# Designing a minibinder against a GIY-YIG domain protein

The target is a GIY-YIG domain-containing protein from Gammaproteobacteria, and the sequence here may be just one domain of it.

Target: MTEPVIWQLYMVQTAAGALYTGITLDVIRRFRQHQQGTGAKALRGKGPLSLQYSSVVGSRAAASRLEYQVKQLTRGKKLQIIASQPASLADWLTQNG

The binder, a helical miniprotein of 89 residues, starts as: SIKDLEKVIKELKKELKKAKSLDELKKIILEKFEEMVKIIKAMGGKITKKVKNLVYTFIETAFDYLEPYKDPEFDNLLNKMLEKVLKNQ

Structure prediction before any mutation:
């Protein structure tokens, strides 16, 4: 059975409350890397970390575009994503971004 | 072997930390990806769960270092290379 390559978008909150957006092939594995200090430099030493949102996207191109869009949002809009937990981030961004 | 793949990833990280330009990053990533593919082929080409996790670790390590440069052509190439290695089972 062929396993498709599907990219996911996620949002992590640091102990100080800062929000980090990323994309990955496996949210659980990537979040664990961040927790262990072997992931993104921006998150090192910022624990405890909390995984606040994740969504399956698809192609890396689609995930990267959504990541860019989310990174351009205000903190308030990012918190709205976290609060509403949209099943389709692309649809949410069309309606609210 | 699995240990050989782990060594490639360790060497990738070490060399990427030393890189001073996007061109150096690209060269290191391509060379180490080729090493990884050769090791996978030497193991019979089978993409087990452990091999897949190491391939993902490689790819995401590479993207971590590439992120500041935002080079979509190389990003696309790297993603195609990932798809090819996982599809070739």
């Amino acid at each position: 059975m062929t396993e498709p390559v599907i990219w996911q978008l996620y949002m992590v909150q640091t102990a100080a409350g800062a929000l980090y957006t990323g994309i990955t092939l496996d949210v659980i594995r990537r979040f664990r890397q961040h927790q262990q200090g072997t992931g993104a430099k921006a998150l090192r030493g910022k624990g405890p970390l909390s995984l606040q949102y994740s969504s399956v996207v698809g192609s890396r191109a689609a995930a990267s575009r959504l990541e860019y869009q989310v990174k351009q949002l205000t903190r308030g809009k990012k918190l709205q994503i976290i609060a509403s937990q949209p099943a389709s981030l692309a649809d949410w961004l069309t309606q609210n971004g | 072997s699995i240990k050989d793949l782990e060594k490639v990833i360790k060497e990738l990280k070490k060399e990427l930390k030393k890189a001073k330009s996007l061109d150096e990053l690209k060269k290191i990533i391509l060379e180490k990806f080729e090493e990884m593919v050769k090791i996978i082929k030497a193991m019979g080409g089978k993409i087990t769960k452990k091999v897949k996790n190491l391939v993902y670790t490689f790819i995401e390590t590479a993207f971590d270092y590439l992120e500041p440069y935002k080079d979509p052509e190389f990003d696309n190439l790297l993603n195609k290379m990932l798809e090819k290695v996982l599809k070739n089972q």

The site on the target combines loop residues (M1, T2, E3, V5, L25 and D26), strand residues (W7 and T24) and helix residues (R29, R30, Q33, R60 and S64). The binder meets it with helices 3 and 4. Each variant is made from the best so far, called the working design, and compared with it. All structures and binding effects are computed, not measured.

1. Y56M, in the binder's helix 3, is predicted to bind more weakly. The tyrosine rests against target L25, and with methionine the binder has no reliable placement. A flexible hydrophobic chain may be a poor substitute for a broad ring here.

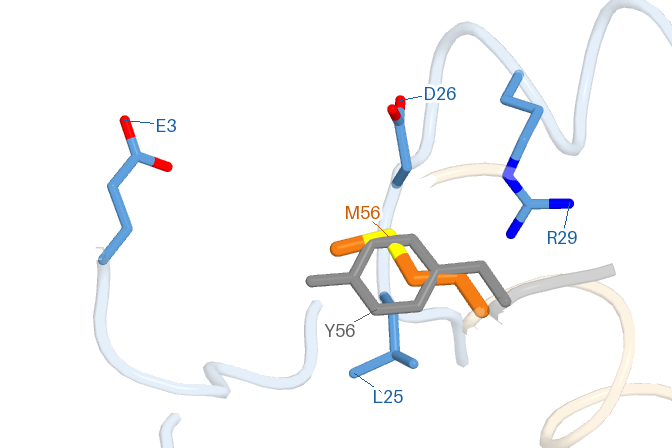
Y56M near target E3, L25, D26 and R29, with the old side chain gray, the new one orange and target residues blue. Only one of the repeated predictions is pictured each time, with dashes for its possible hydrogen bonds; a bond that most other predictions lack is treated as absent in the text.

2. K52R, Y56R and L86I together weaken predicted binding. Beforehand, binder K52 forms a salt bridge with target E3, Y56 covers target L25, and L86 grazes target V5. The new pose is uncertain. Putting a charge against leucine is a plausible cost, though the swaps are not separated.

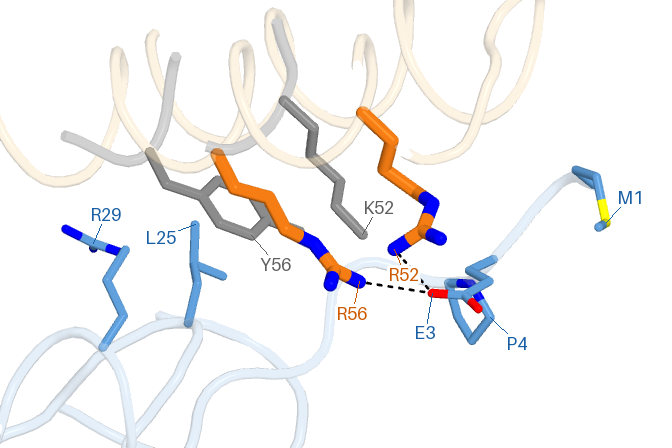
Y56R and K52R near target M1, E3, P4, L25 and R29.

3. With Y56T, E60Y and E83Y, the binder is predicted to bind more weakly. Its E60, in helix 3, hydrogen-bonds to target T24 and the L25 backbone and pairs with target R29, a network tyrosine is unlikely to reproduce. The other swaps alter side chains touching target L25 and V5, and no dependable pose emerges.

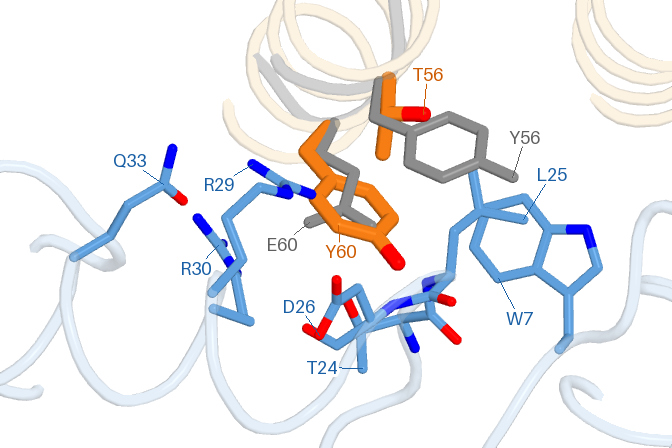
E60Y and Y56T laid onto the earlier pose, near target T24, L25 and R29.

4. F63K, D64Q and L82Y give weaker predicted binding. They remove a ring lying against target W7 and R60, neutralize the partner of target R30, and enlarge a leucine nestled against target V5 and L25. Any of these could matter, and the modelled complex is too uncertain to say which.

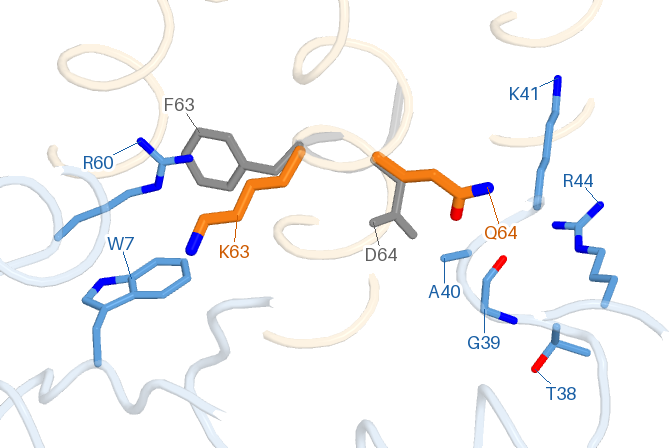
D64Q and F63K laid onto the earlier pose, near target W7, K41, R44 and R60.

5. E60F alone is predicted to bind more weakly. Phenylalanine can make neither the glutamate's hydrogen bonds nor its salt bridge, which may explain why the binder finds no settled position.

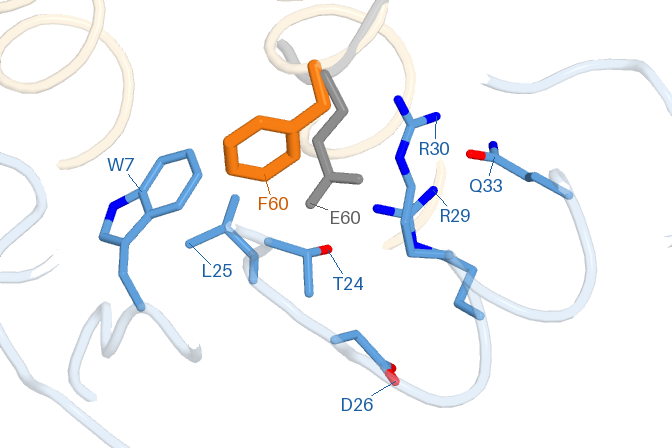
E60F laid onto the earlier pose, near target W7, T24, L25 and R29.

6. T57M leaves predicted binding about the same. This helix 3 threonine hydrogen-bonds to target R29, whereas methionine only brushes target R29 and Q33, so that bond seems to contribute little. The starting sequence remains the working design.

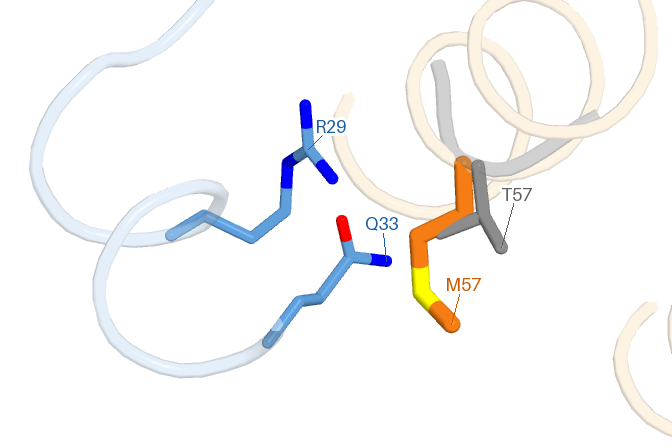
T57M beside target R29 and Q33.

7. The E60N variant is expected to bind more weakly. Asparagine is polar but shorter and uncharged, and the pose becomes unreliable. Polarity alone appears insufficient beside target T24, L25 and R29.

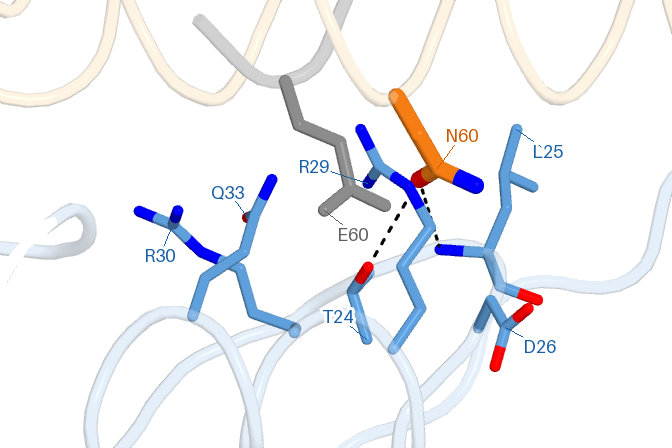
E60N near target T24, L25, R29 and R30.

8. T57D is predicted to bind far more tightly. Aspartate replaces the hydrogen bond to target R29 with a salt bridge and adds a hydrogen bond to target Q33. Since neutral threonine and methionine fare alike, the negative charge is the likely advantage. D57 joins the working design.

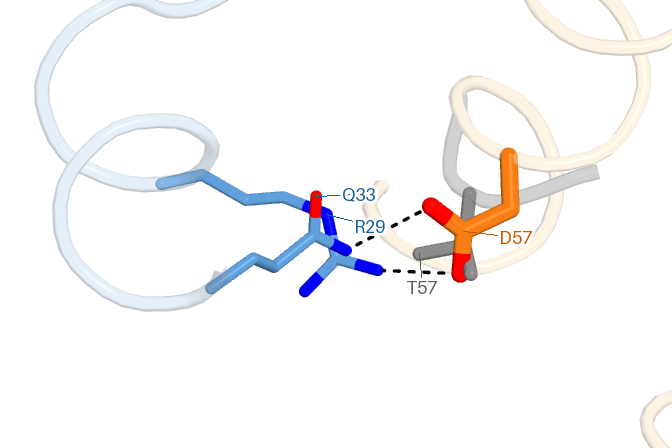
T57D beside target R29 and Q33.

9. E60R, K84R and K87H make predicted binding much weaker. In the working design, E60 touches target W7 and hydrogen-bonds to target T24 and L25, K87 touches target T2, and K84 has no lasting contact. The variant cannot be placed with confidence. A positive charge near target R29 and R30 is the natural suspect.

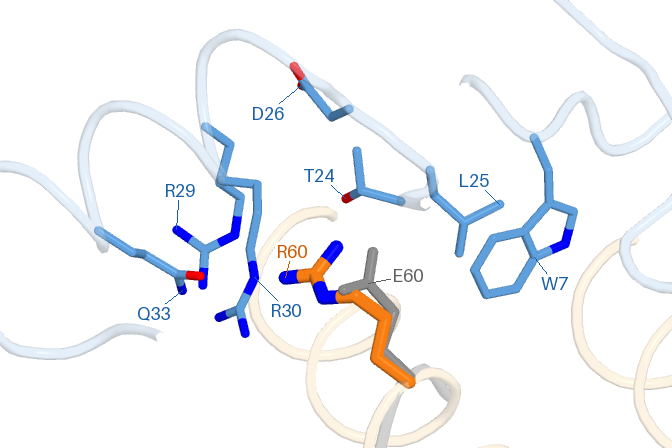
E60R laid onto the earlier pose, near target T24, L25, R29 and R30.

10. Combining N53W, E60Y and E83R yields a variant predicted to bind far more weakly. Binder N53 and E83 previously lean on target R29 and V5, respectively, and the new contacts cannot be trusted. The result fits a need for an acid at binder position 60, without isolating it.

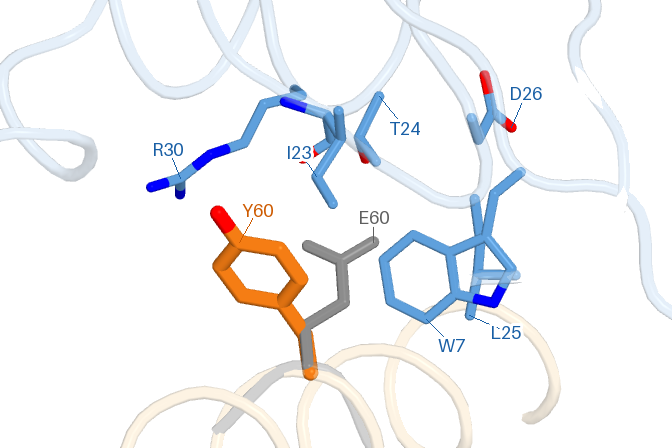
E60Y laid onto the earlier pose, near target W7, T24, L25 and R30.

11. N53Y, E60D and Y65E, all in helix 3, tighten predicted binding. Binder Y53 still lies against target R29 and adds hydrogen bonds to target D26 and, through backbone, R29. The shorter D60 keeps the bond to target T24 and touches target R30, but gives up target W7 and the L25 backbone. Position 65 makes no stable contact either way. Elsewhere, binder N79 meets target R60, binder L86 and K87 replace L82 against target V5, and binder D57 loses its salt bridge. The tyrosine may drive the gain, but it is not tested alone. All three swaps carry forward.

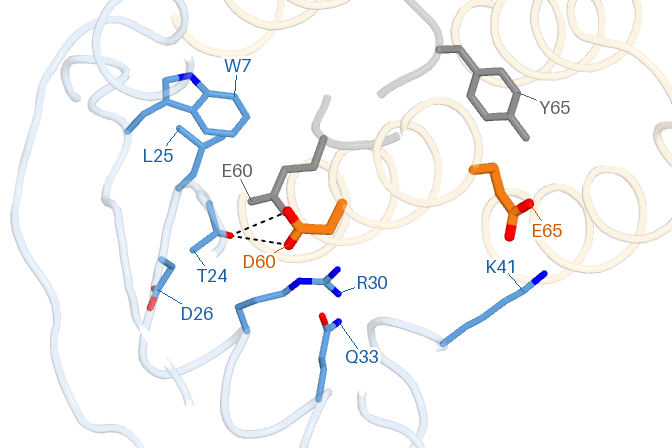
E60D and Y65E with target W7, T24, L25, R30 and K41.

12. N79E, in helix 4, is predicted to bind more weakly. Both side chains sit against target R60, and binder D75 even gains a salt bridge to that arginine, so the contacts do not explain the decline.

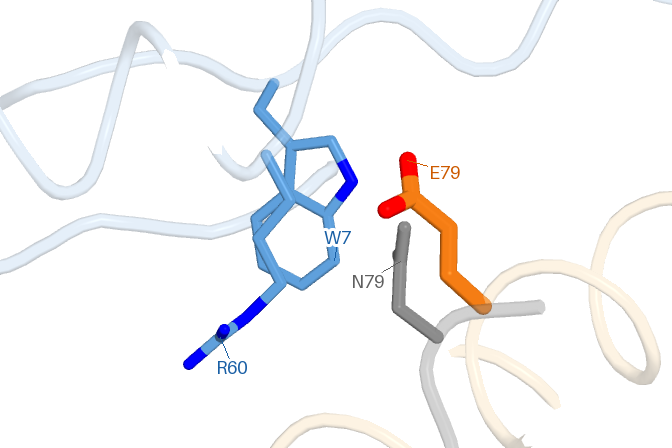
N79E beside target W7 and R60.

13. With D60E, N79E and K87N, the binder is predicted to bind more tightly. The longer E60 again reaches target W7, the L25 backbone and R29. Binder E79 hydrogen-bonds to target W7. Where K87 touched target V5, N87 settles against target T2 and E3 and bonds to the E3 backbone. Binder D57 and D75 regain salt bridges to target R29 and R60, while binder D64 loses its bridge to target R30 and L86 slips from target V5. Since N79E alone is unfavorable, its companions may either outweigh it or change its role. This becomes the working design.

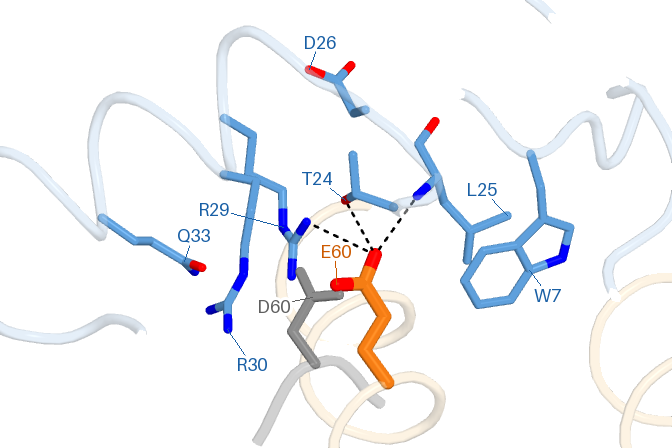
D60E near target W7, T24, L25, R29 and R30.

14. Y53E, D57T and N87K sharply weaken predicted binding. Binder E53 loses the tyrosine's hold on target D26, a like charge that may repel it, and only skims target R29. T57 keeps the bond to target Q33 but not the salt bridge, and K87 touches target T2 without holding E3. A restored bridge from binder D64 to target R30 does not compensate.

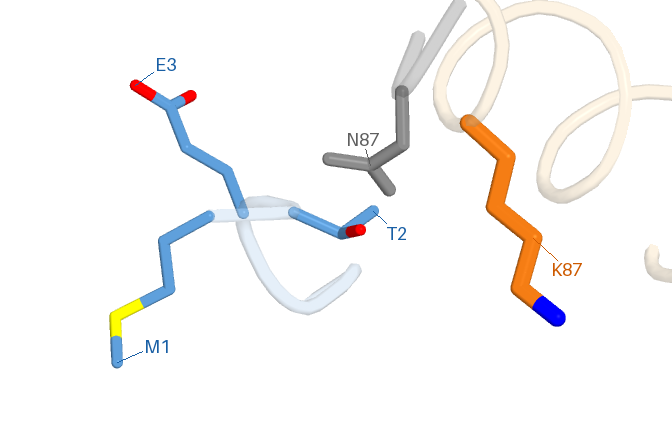
N87K beside target M1, T2 and E3.

15. F63L is predicted to bind more weakly. Leucine still contacts target W7 and R60, but binder E79 loses its hydrogen bond to that tryptophan. A flat aromatic ring probably fits against tryptophan and arginine better than a smaller, branched side chain.

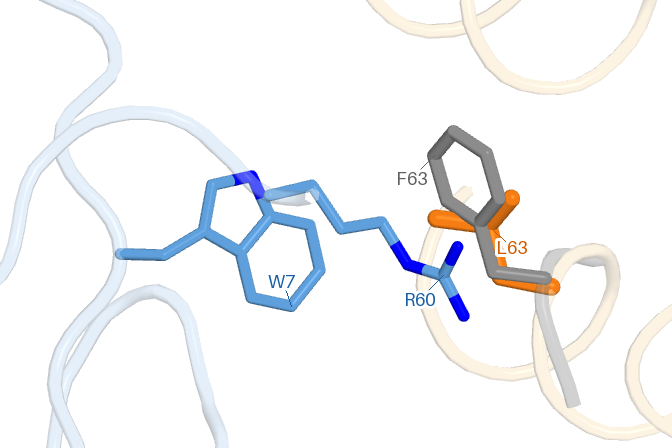
F63L beside target W7 and R60.

16. E79I, L86N and N87S, all in helix 4, leave predicted binding much weaker. Isoleucine cannot accept the hydrogen bond from target W7. Binder N86 leaves target E3 and only grazes V5, while the small S87 retains just target T2. Binder K52 also loses its salt bridge to target E3. Although binder E83 gains contact with target P4, a looser grip on this N-terminal loop probably contributes.

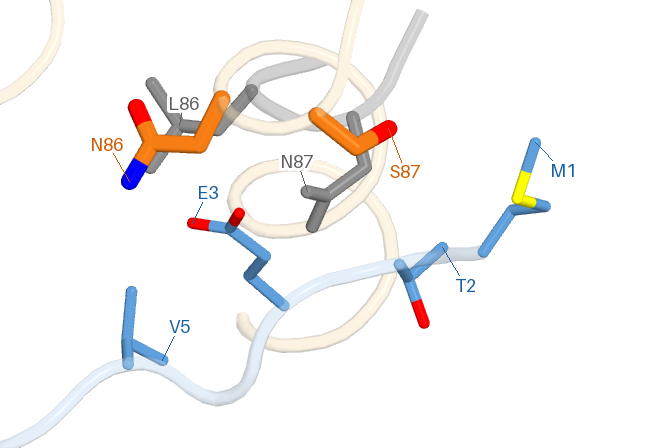
N87S and L86N near target M1, T2, E3 and V5.

The best design overall is variant 13, predicted to bind far more tightly than the start, with a confidently modelled interface. It carries N53Y, T57D, Y65E, N79E and K87N.

Final sequence: SIKDLEKVIKELKKELKKAKSLDELKKIILEKFEEMVKIIKAMGGKITKKVKYLVYDFIETAFDELEPYKDPEFDNLLEKMLEKVLNNQ

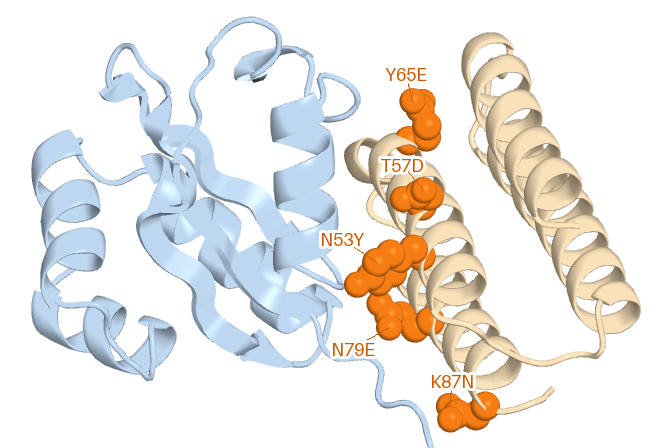
The final complex, with the target pale blue, the binder pale orange and side chains that differ from the start as orange spheres.

The predictions favor a binder whose helix 3 offers acids flanked by aromatic rings. Aspartate at 57, facing target R29 and Q33, is the clearest single gain. Position 60 appears to need an acid: aspartate is tolerated in combination, but glutamate reaches target W7, T24, L25 and R29 together. Around them, the favored rings are Y56 against target L25, F63 against target W7 and R60, and, on evidence from combined swaps, Y53 against target D26 and R29.

On helix 4, the preferred design pairs D75 with target R60 and sets hydrophobic L82 against target V5 and L25. It holds the target's N-terminal loop with L86 and N87, helped by K52 from helix 3. Binder E79 bonds to target W7 but is favored only alongside other swaps. The predictions argue against neutral or positive residues at binder position 60, against removing the rings at 56 and 63, and against combinations that release target E3.